Biochemist: The target is the UPF0342 protein SAMN05444406_10633 from Eubacteriales, or possibly one domain of it. The site is a largely helical surface mixing hydrophobic and polar side chains.

The target sequence is: MNVYDKAHELARALSASKEYRDYKAAKEKIYQDEANKRMLKDFKKRQFQLQAAFLSGKQPNEEELDKFRKLSELIQHSPAISNFLQAEYRLNTLISDIYKILSEAVDMDLDFMQEDEKEGDKEK

The starting minibinder, 84 residues long, is: MSRRRAFLIANLLLALRDFGVFFVLNAGGKSDREAERFLQDFLRELRRRFGPMARSPEEVGMVERAERIIRAQFPVLRRLFPPS

Structural biologist: All structures and binding changes here are computed, and none is confirmed by measurement. Each round makes swaps in the binder and compares the result with the parent sequence, the best design so far.

Biochemist: Round one is F7I+A72M. F7, in helix 1, rests against target S96 and Y99, while A72, in helix 3, grazes target F54. Would you expect a looser hold?

Structural biologist: No, the predicted hold is about the same, so the parent stays. I7 keeps Y99, and M72 still only grazes F54. The pose shifts and the binder's N-terminus gains backbone hydrogen bonds to target D107, M108 and L110, without a net benefit.

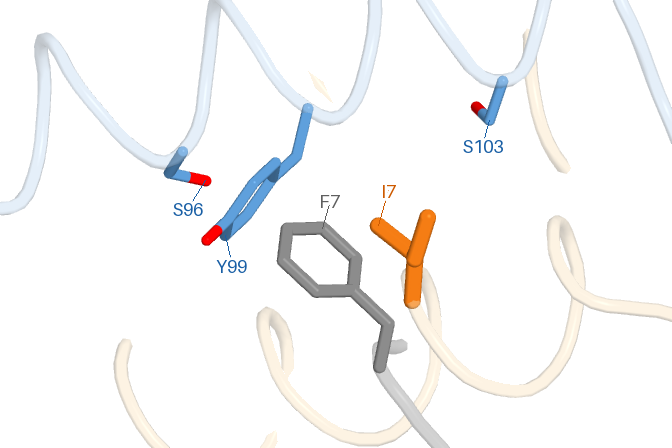
F7I near target S96, Y99 and S103, with the old side chain gray, the new one orange and target residues blue. Each close-up shows one of several predicted models, with close polar atoms joined by dashes; some don't hold up in repeat predictions, and the text doesn't count them.

Biochemist: In R48N+F81K, R48 of helix 2 brushes target D97, and loop residue F81 lies against target R69 and S72. Is this a gain-of-binding variant?

Structural biologist: No, it loses heavily in predicted binding and has no reliable pose. Lysine may be repelled by target R69 where a ring could pack, but the swaps aren't separated.

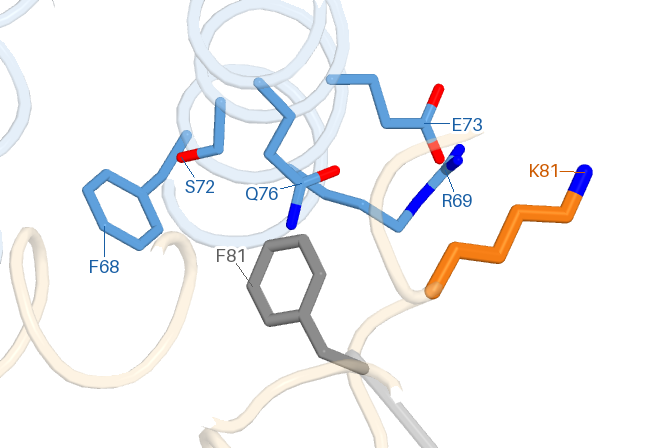
F81K laid onto the earlier pose, beside target F68, R69 and S72.

Biochemist: Where does R49Q+R55H land? R49, in helix 2, hydrogen-bonds to target S96 and forms a salt bridge with D97. The binder's loop residue R55 has no steady partner.

Structural biologist: Below the parent in the predictions, with its placement uncertain. Neutral glutamine cannot keep the salt bridge, a plausible cost, though R55H may contribute.

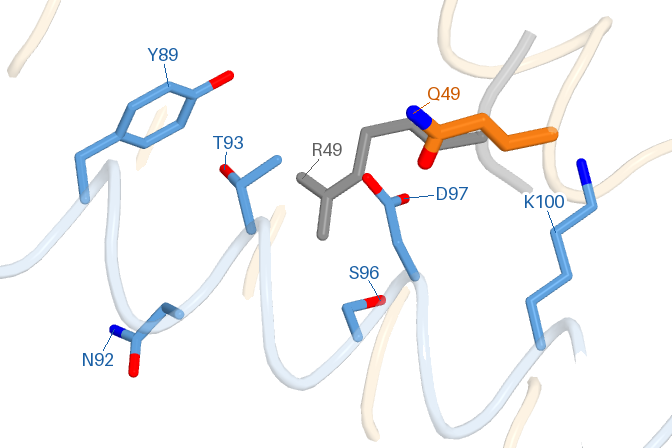
R49Q near target T93, S96 and D97.

Biochemist: Would F7I alone, removing the ring that meets target S96 and Y99, loosen the hold?

Structural biologist: No, it tightens the modelled hold and becomes the parent sequence. I7 keeps Y99, and binder M1 and R3 pair backbones with target L110 and M108. A smaller side chain may let the N-terminus settle against that target loop. Similar bonds appear in round one, so A72M seems to cancel the benefit there, for reasons the contacts don't reveal.

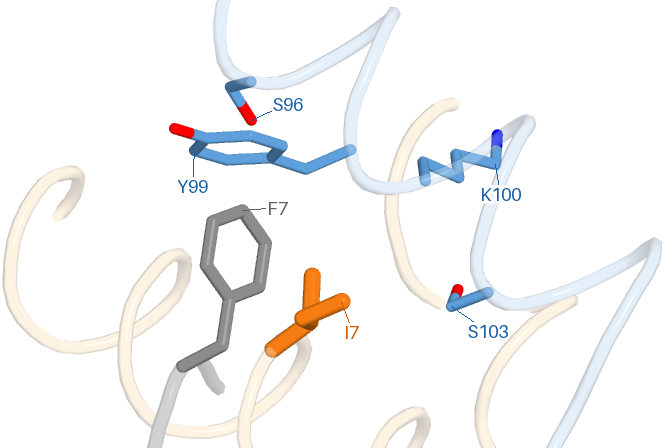
F7I beside target S96, Y99, K100 and S103.

Biochemist: L80, in helix 3, nestles against target L65 and R69. Does L80K gain binding?

Structural biologist: No, predicted binding falls sharply, and no dependable pose emerges. The swap probably spoils hydrophobic packing while bringing a positive charge near target R69.

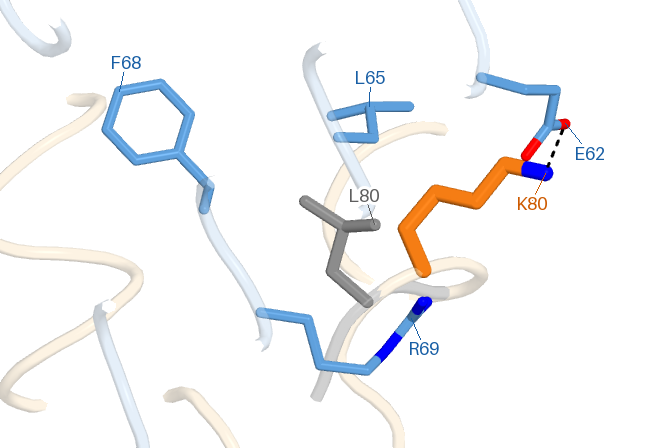
L80K near target L65, F68 and R69.

Biochemist: R17, in helix 1, touches target Q47 and shares a backbone hydrogen bond with it, but sits near the like charge of target K44. Where does R17L land?

Structural biologist: Below the parent, as computed. L17 keeps the Q47 interactions, adds target Q51 and removes the charge conflict, so the contacts don't explain the loss.

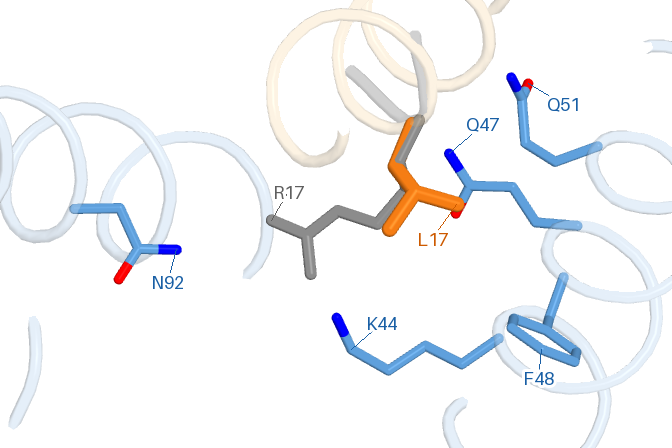
R17L beside target K44, Q47 and Q51.

Biochemist: Take R49F+R65A. R49 now engages target T93, S96, D97 and K100, and R65, in helix 3, hydrogen-bonds to the backbone of target L55. Do you expect the grip to loosen?

Structural biologist: Yes, the predicted grip is far weaker, with no trustworthy pose. Neither new side chain can form hydrogen bonds or salt bridges, so either swap could be responsible.

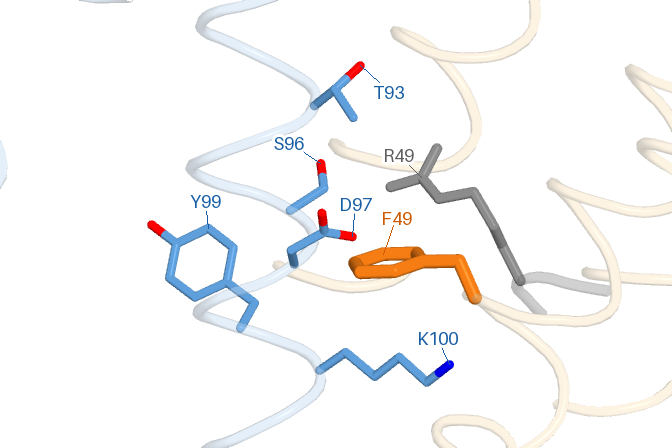
R49F among target T93, S96, D97 and K100.

Biochemist: R79, in helix 3, forms a salt bridge with target E62. Should R79Y count as a gain?

Structural biologist: No, it is a large computed loss, and the binder can't be placed with confidence. Tyrosine lacks the positive charge that presumably suits this glutamate.

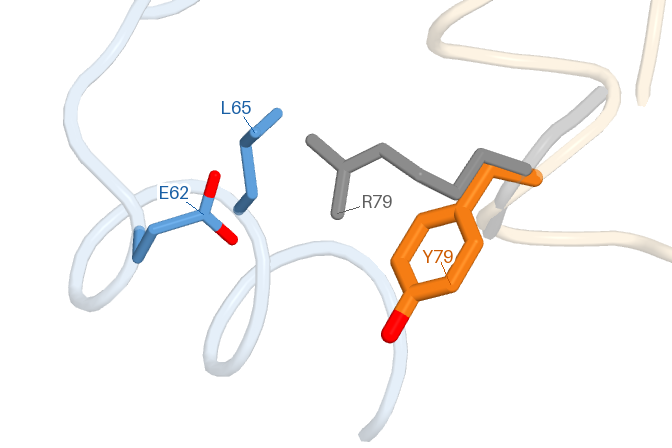
R79Y laid onto the earlier pose, near target E62 and L65.

Biochemist: How does R49H compare, changing only the arginine that bonds to target S96 and D97?

Structural biologist: It is predicted far below the parent, without a settled pose. Histidine is shorter and mostly neutral. Together with the glutamine and phenylalanine variants, this suggests the position needs reach and positive charge.

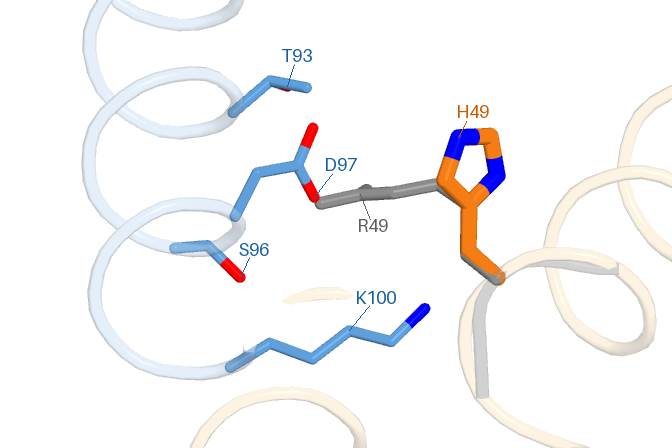
R49H laid onto the earlier pose, beside target S96 and D97.

Biochemist: I7P+R65K alters the contacts with target Y99 and the target L55 backbone, respectively. Would that loosen the hold?

Structural biologist: Yes, the modelled hold loosens. P7 still meets Y99, but K65 has no lasting contact, and binder M1 loses its bonds to target L110 and D111. Proline may disturb helix 1, or lysine may fall short of its partner.

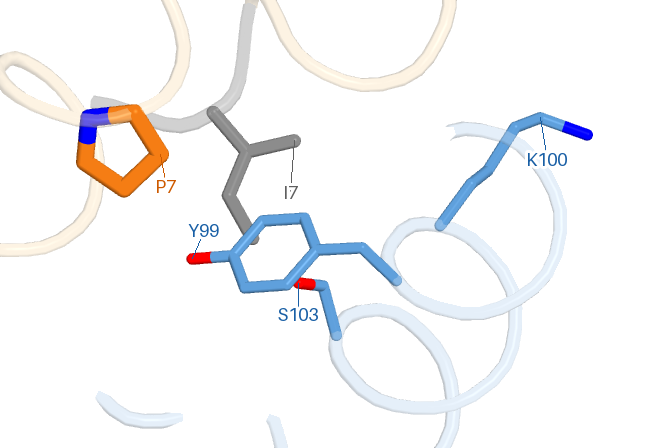
I7P near target Y99, K100 and S103.

Biochemist: In S2D+F22Y, the N-terminal S2 skims the target loop from D107 to L110, and F22, in helix 1, leans on target Q86 and Y89. Is binding gained?

Structural biologist: No, predicted binding drops steeply, leaving no credible pose. Aspartate could repel target D107 and D109, or tyrosine's hydroxyl could be hard to bury.

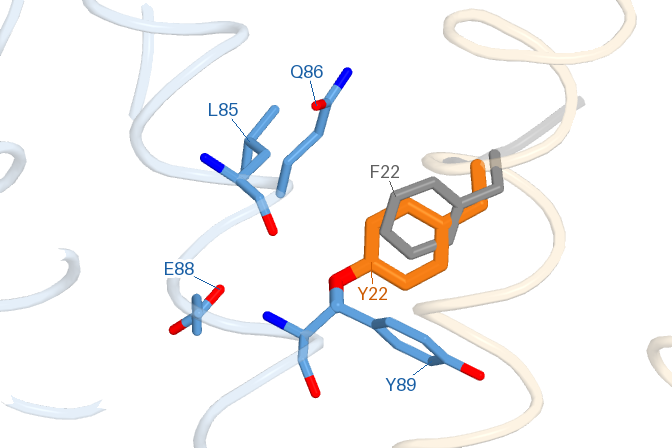
F22Y beside target L85, Q86 and Y89.

Biochemist: Where does I7V+R17S fall, given that I7 touches target Y99, and R17 meets target Q47 near K44?

Structural biologist: On par in the predictions, so neither swap is kept. V7 contacts target Y99 and S103, while S17 hydrogen-bonds to Q47. Both seem tolerated, although opposing effects could cancel.

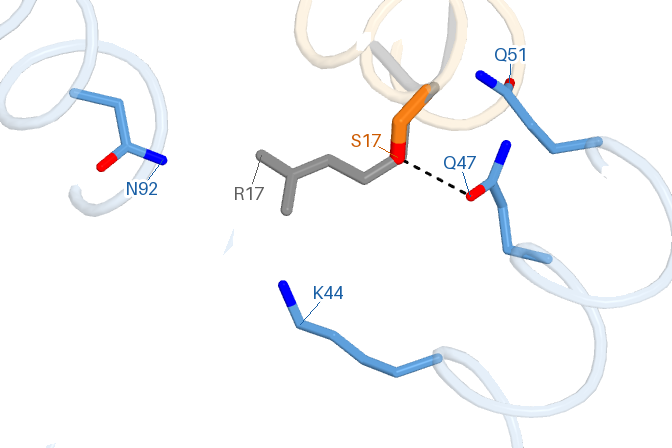
R17S near target K44, Q47 and Q51.

Biochemist: N11G+D18N changes helix 1, where N11 hydrogen-bonds to target S96 and D18 lies against target Y89. Would you expect a weaker hold?

Structural biologist: Yes, a much weaker one is predicted, and the pose is unresolved. Glycine removes the bonding side chain and tends to destabilize helices, but losing the charge at binder position 18 could also matter.

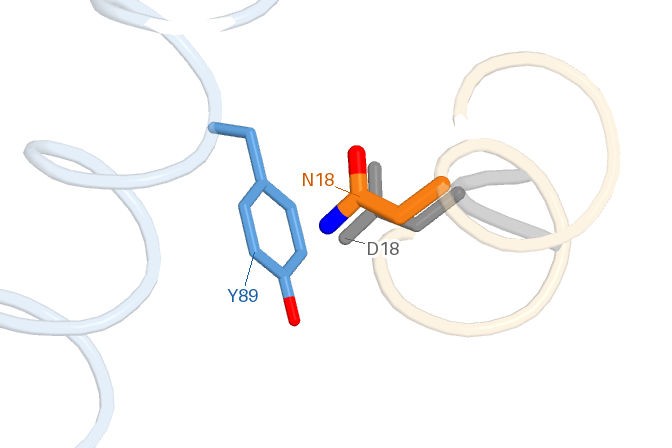
D18N beside target Y89.

Biochemist: Consider R3F+G28A. R3, at the start of helix 1, touches target L110 and has backbone hydrogen bonds with D107 and M108. The binder's loop residue G28 hardly reaches target Q76. Is this a gain?

Structural biologist: Yes, a large predicted gain, and both swaps enter the parent sequence. F3 keeps the M108 backbone bond and packs against target L102, S103 and M108, while A28 remains marginal. Covering that largely hydrophobic patch probably outweighs lost polar bonds at binder M1 and R4, though an effect of alanine on its own loop can't be excluded.

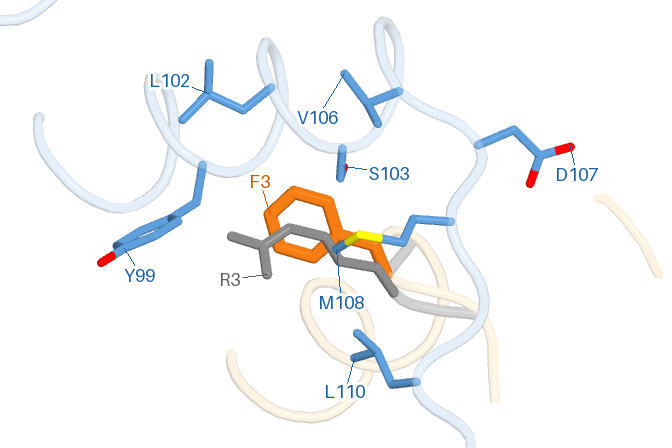
R3F among target Y99, L102, S103 and M108.

Biochemist: G20, in helix 1, makes no consistent contact with the target. Where does G20I land?

Structural biologist: Above the parent in predicted binding, so it is carried forward. I20 reaches target Q47, L50, Q51 and F68. It likely fills a gap with hydrophobic surface, and replacing glycine may also steady the helix.

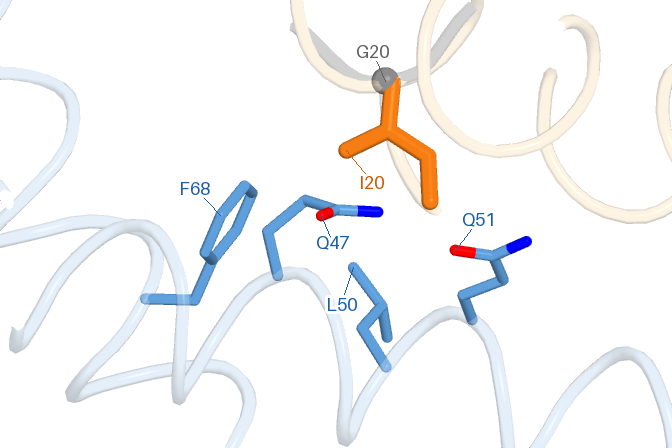
G20I among target Q47, L50, Q51 and F68.

Biochemist: Further along helix 1, V24 sits against target F68, S72 and Q76, and L25 against target S82 and L85. Would V24T+L25N loosen the grip?

Structural biologist: Yes, greatly, by prediction. N25 hydrogen-bonds to S82 and T24 picks up target F43, but their contacts with L85 and F68 disappear. Polar groups must shed water to bind, and the new bonds apparently don't repay that cost and the lost packing.

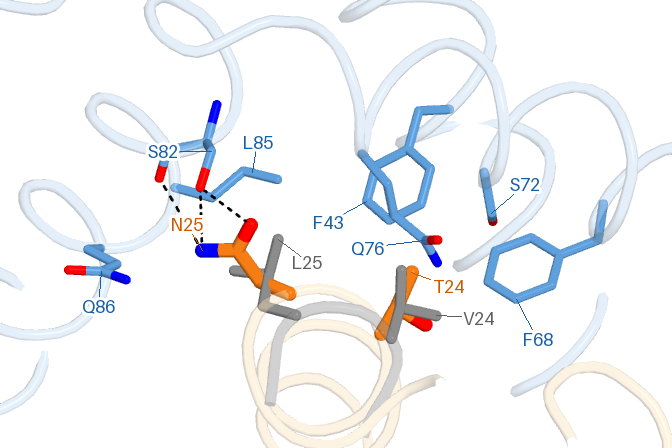
V24T+L25N near target F43, F68, S82 and L85.

Biochemist: In helix 3, V76 contacts target F54 and L65, and L80 shares L65. Does V76W+L80E improve binding?

Structural biologist: No, computed binding is far poorer. The pose shifts, W76 lies against target R69, and E80 has no stable partner. Tryptophan may be too bulky, and glutamate ill suited to a leucine neighbour, but their shares are unknown.

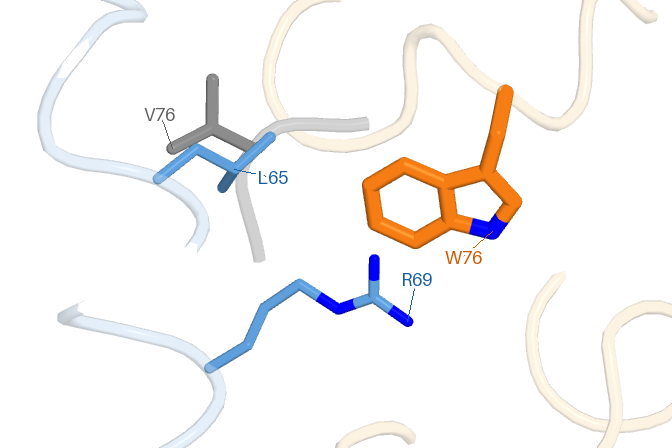
V76W near target L65 and R69, with the old binder laid onto the new pose.

Biochemist: And where does R79K+L80V rank, changing the salt bridge to target E62 and the packing against target L65?

Structural biologist: About level as modelled, so the parent stands. K79 only brushes E62, while V80 touches target L65 and R69. Keeping positive charge and hydrophobic character, respectively, may suffice even without a firm salt bridge.

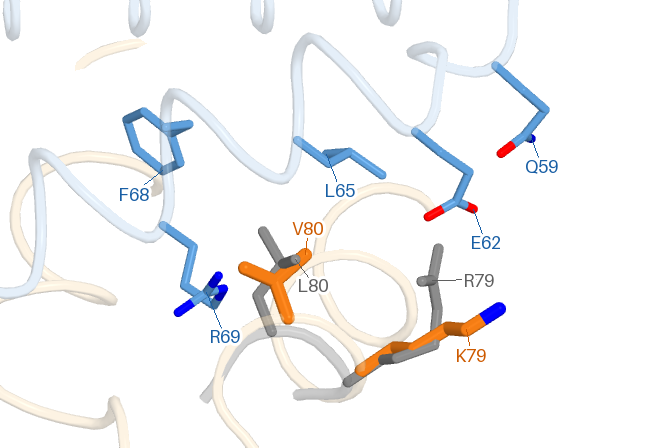
R79K+L80V beside target E62, L65 and R69.

Biochemist: I7 now touches target Y99 and S103, and Q73, in helix 3, rests on target F54. Would I7V+Q73M loosen the hold?

Structural biologist: No, the predicted hold tightens, and both swaps are kept. Each position retains its partners, and binder R4 regains a salt bridge with target D107. Methionine plausibly suits the aromatic ring better than a polar amide does, but neither swap appears alone.

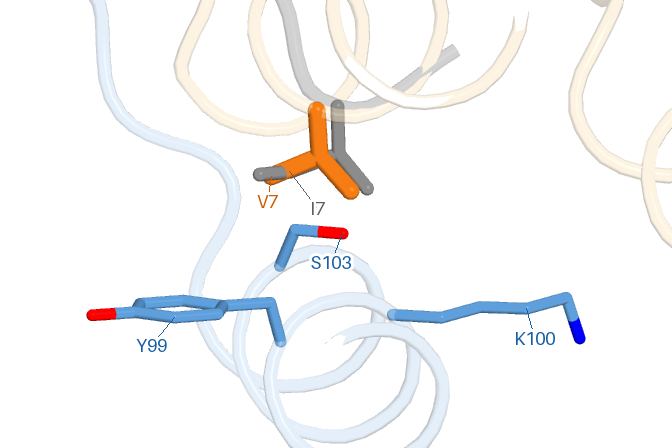
I7V near target Y99, K100 and S103.

Biochemist: Which design ranks highest overall?

Structural biologist: That one, which is predicted to bind far better than the start and differs from it by R3F+F7V+G20I+G28A+Q73M.

Its sequence is: MSFRRAVLIANLLLALRDFIVFFVLNAAGKSDREAERFLQDFLRELRRRFGPMARSPEEVGMVERAERIIRAMFPVLRRLFPPS

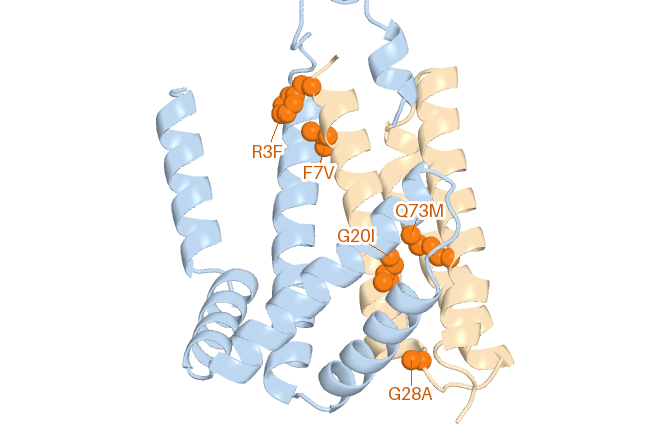
The whole final complex, with the target pale blue, the binder pale orange and side chains that differ from the start as orange spheres.

Biochemist: So what does this target want from a binder?

Structural biologist: The predictions favor hydrophobic side chains of fitting size along helix 1: an aromatic at 3 for target L102 and M108, isoleucine or valine at 7 for target Y99, isoleucine at 20 for target L50 and F68, and nonpolar residues at 22, 24 and 25. Binder positions 73, 76, 80 and 81 likewise cover target F54, L65 and F68.

Around that packing, they favor arginine at 49 for target D97, a positive charge at 79 near target E62, hydrogen bonds from binder N11 and R65, and an N-terminal backbone paired with the target loop.

They disfavor lysine at 80, leucine at 17 and losing the charge at 49 or 79. Paired swaps also argue, less directly, against polar residues on the hydrophobic patches, excess bulk at 76, and proline or glycine within helix 1.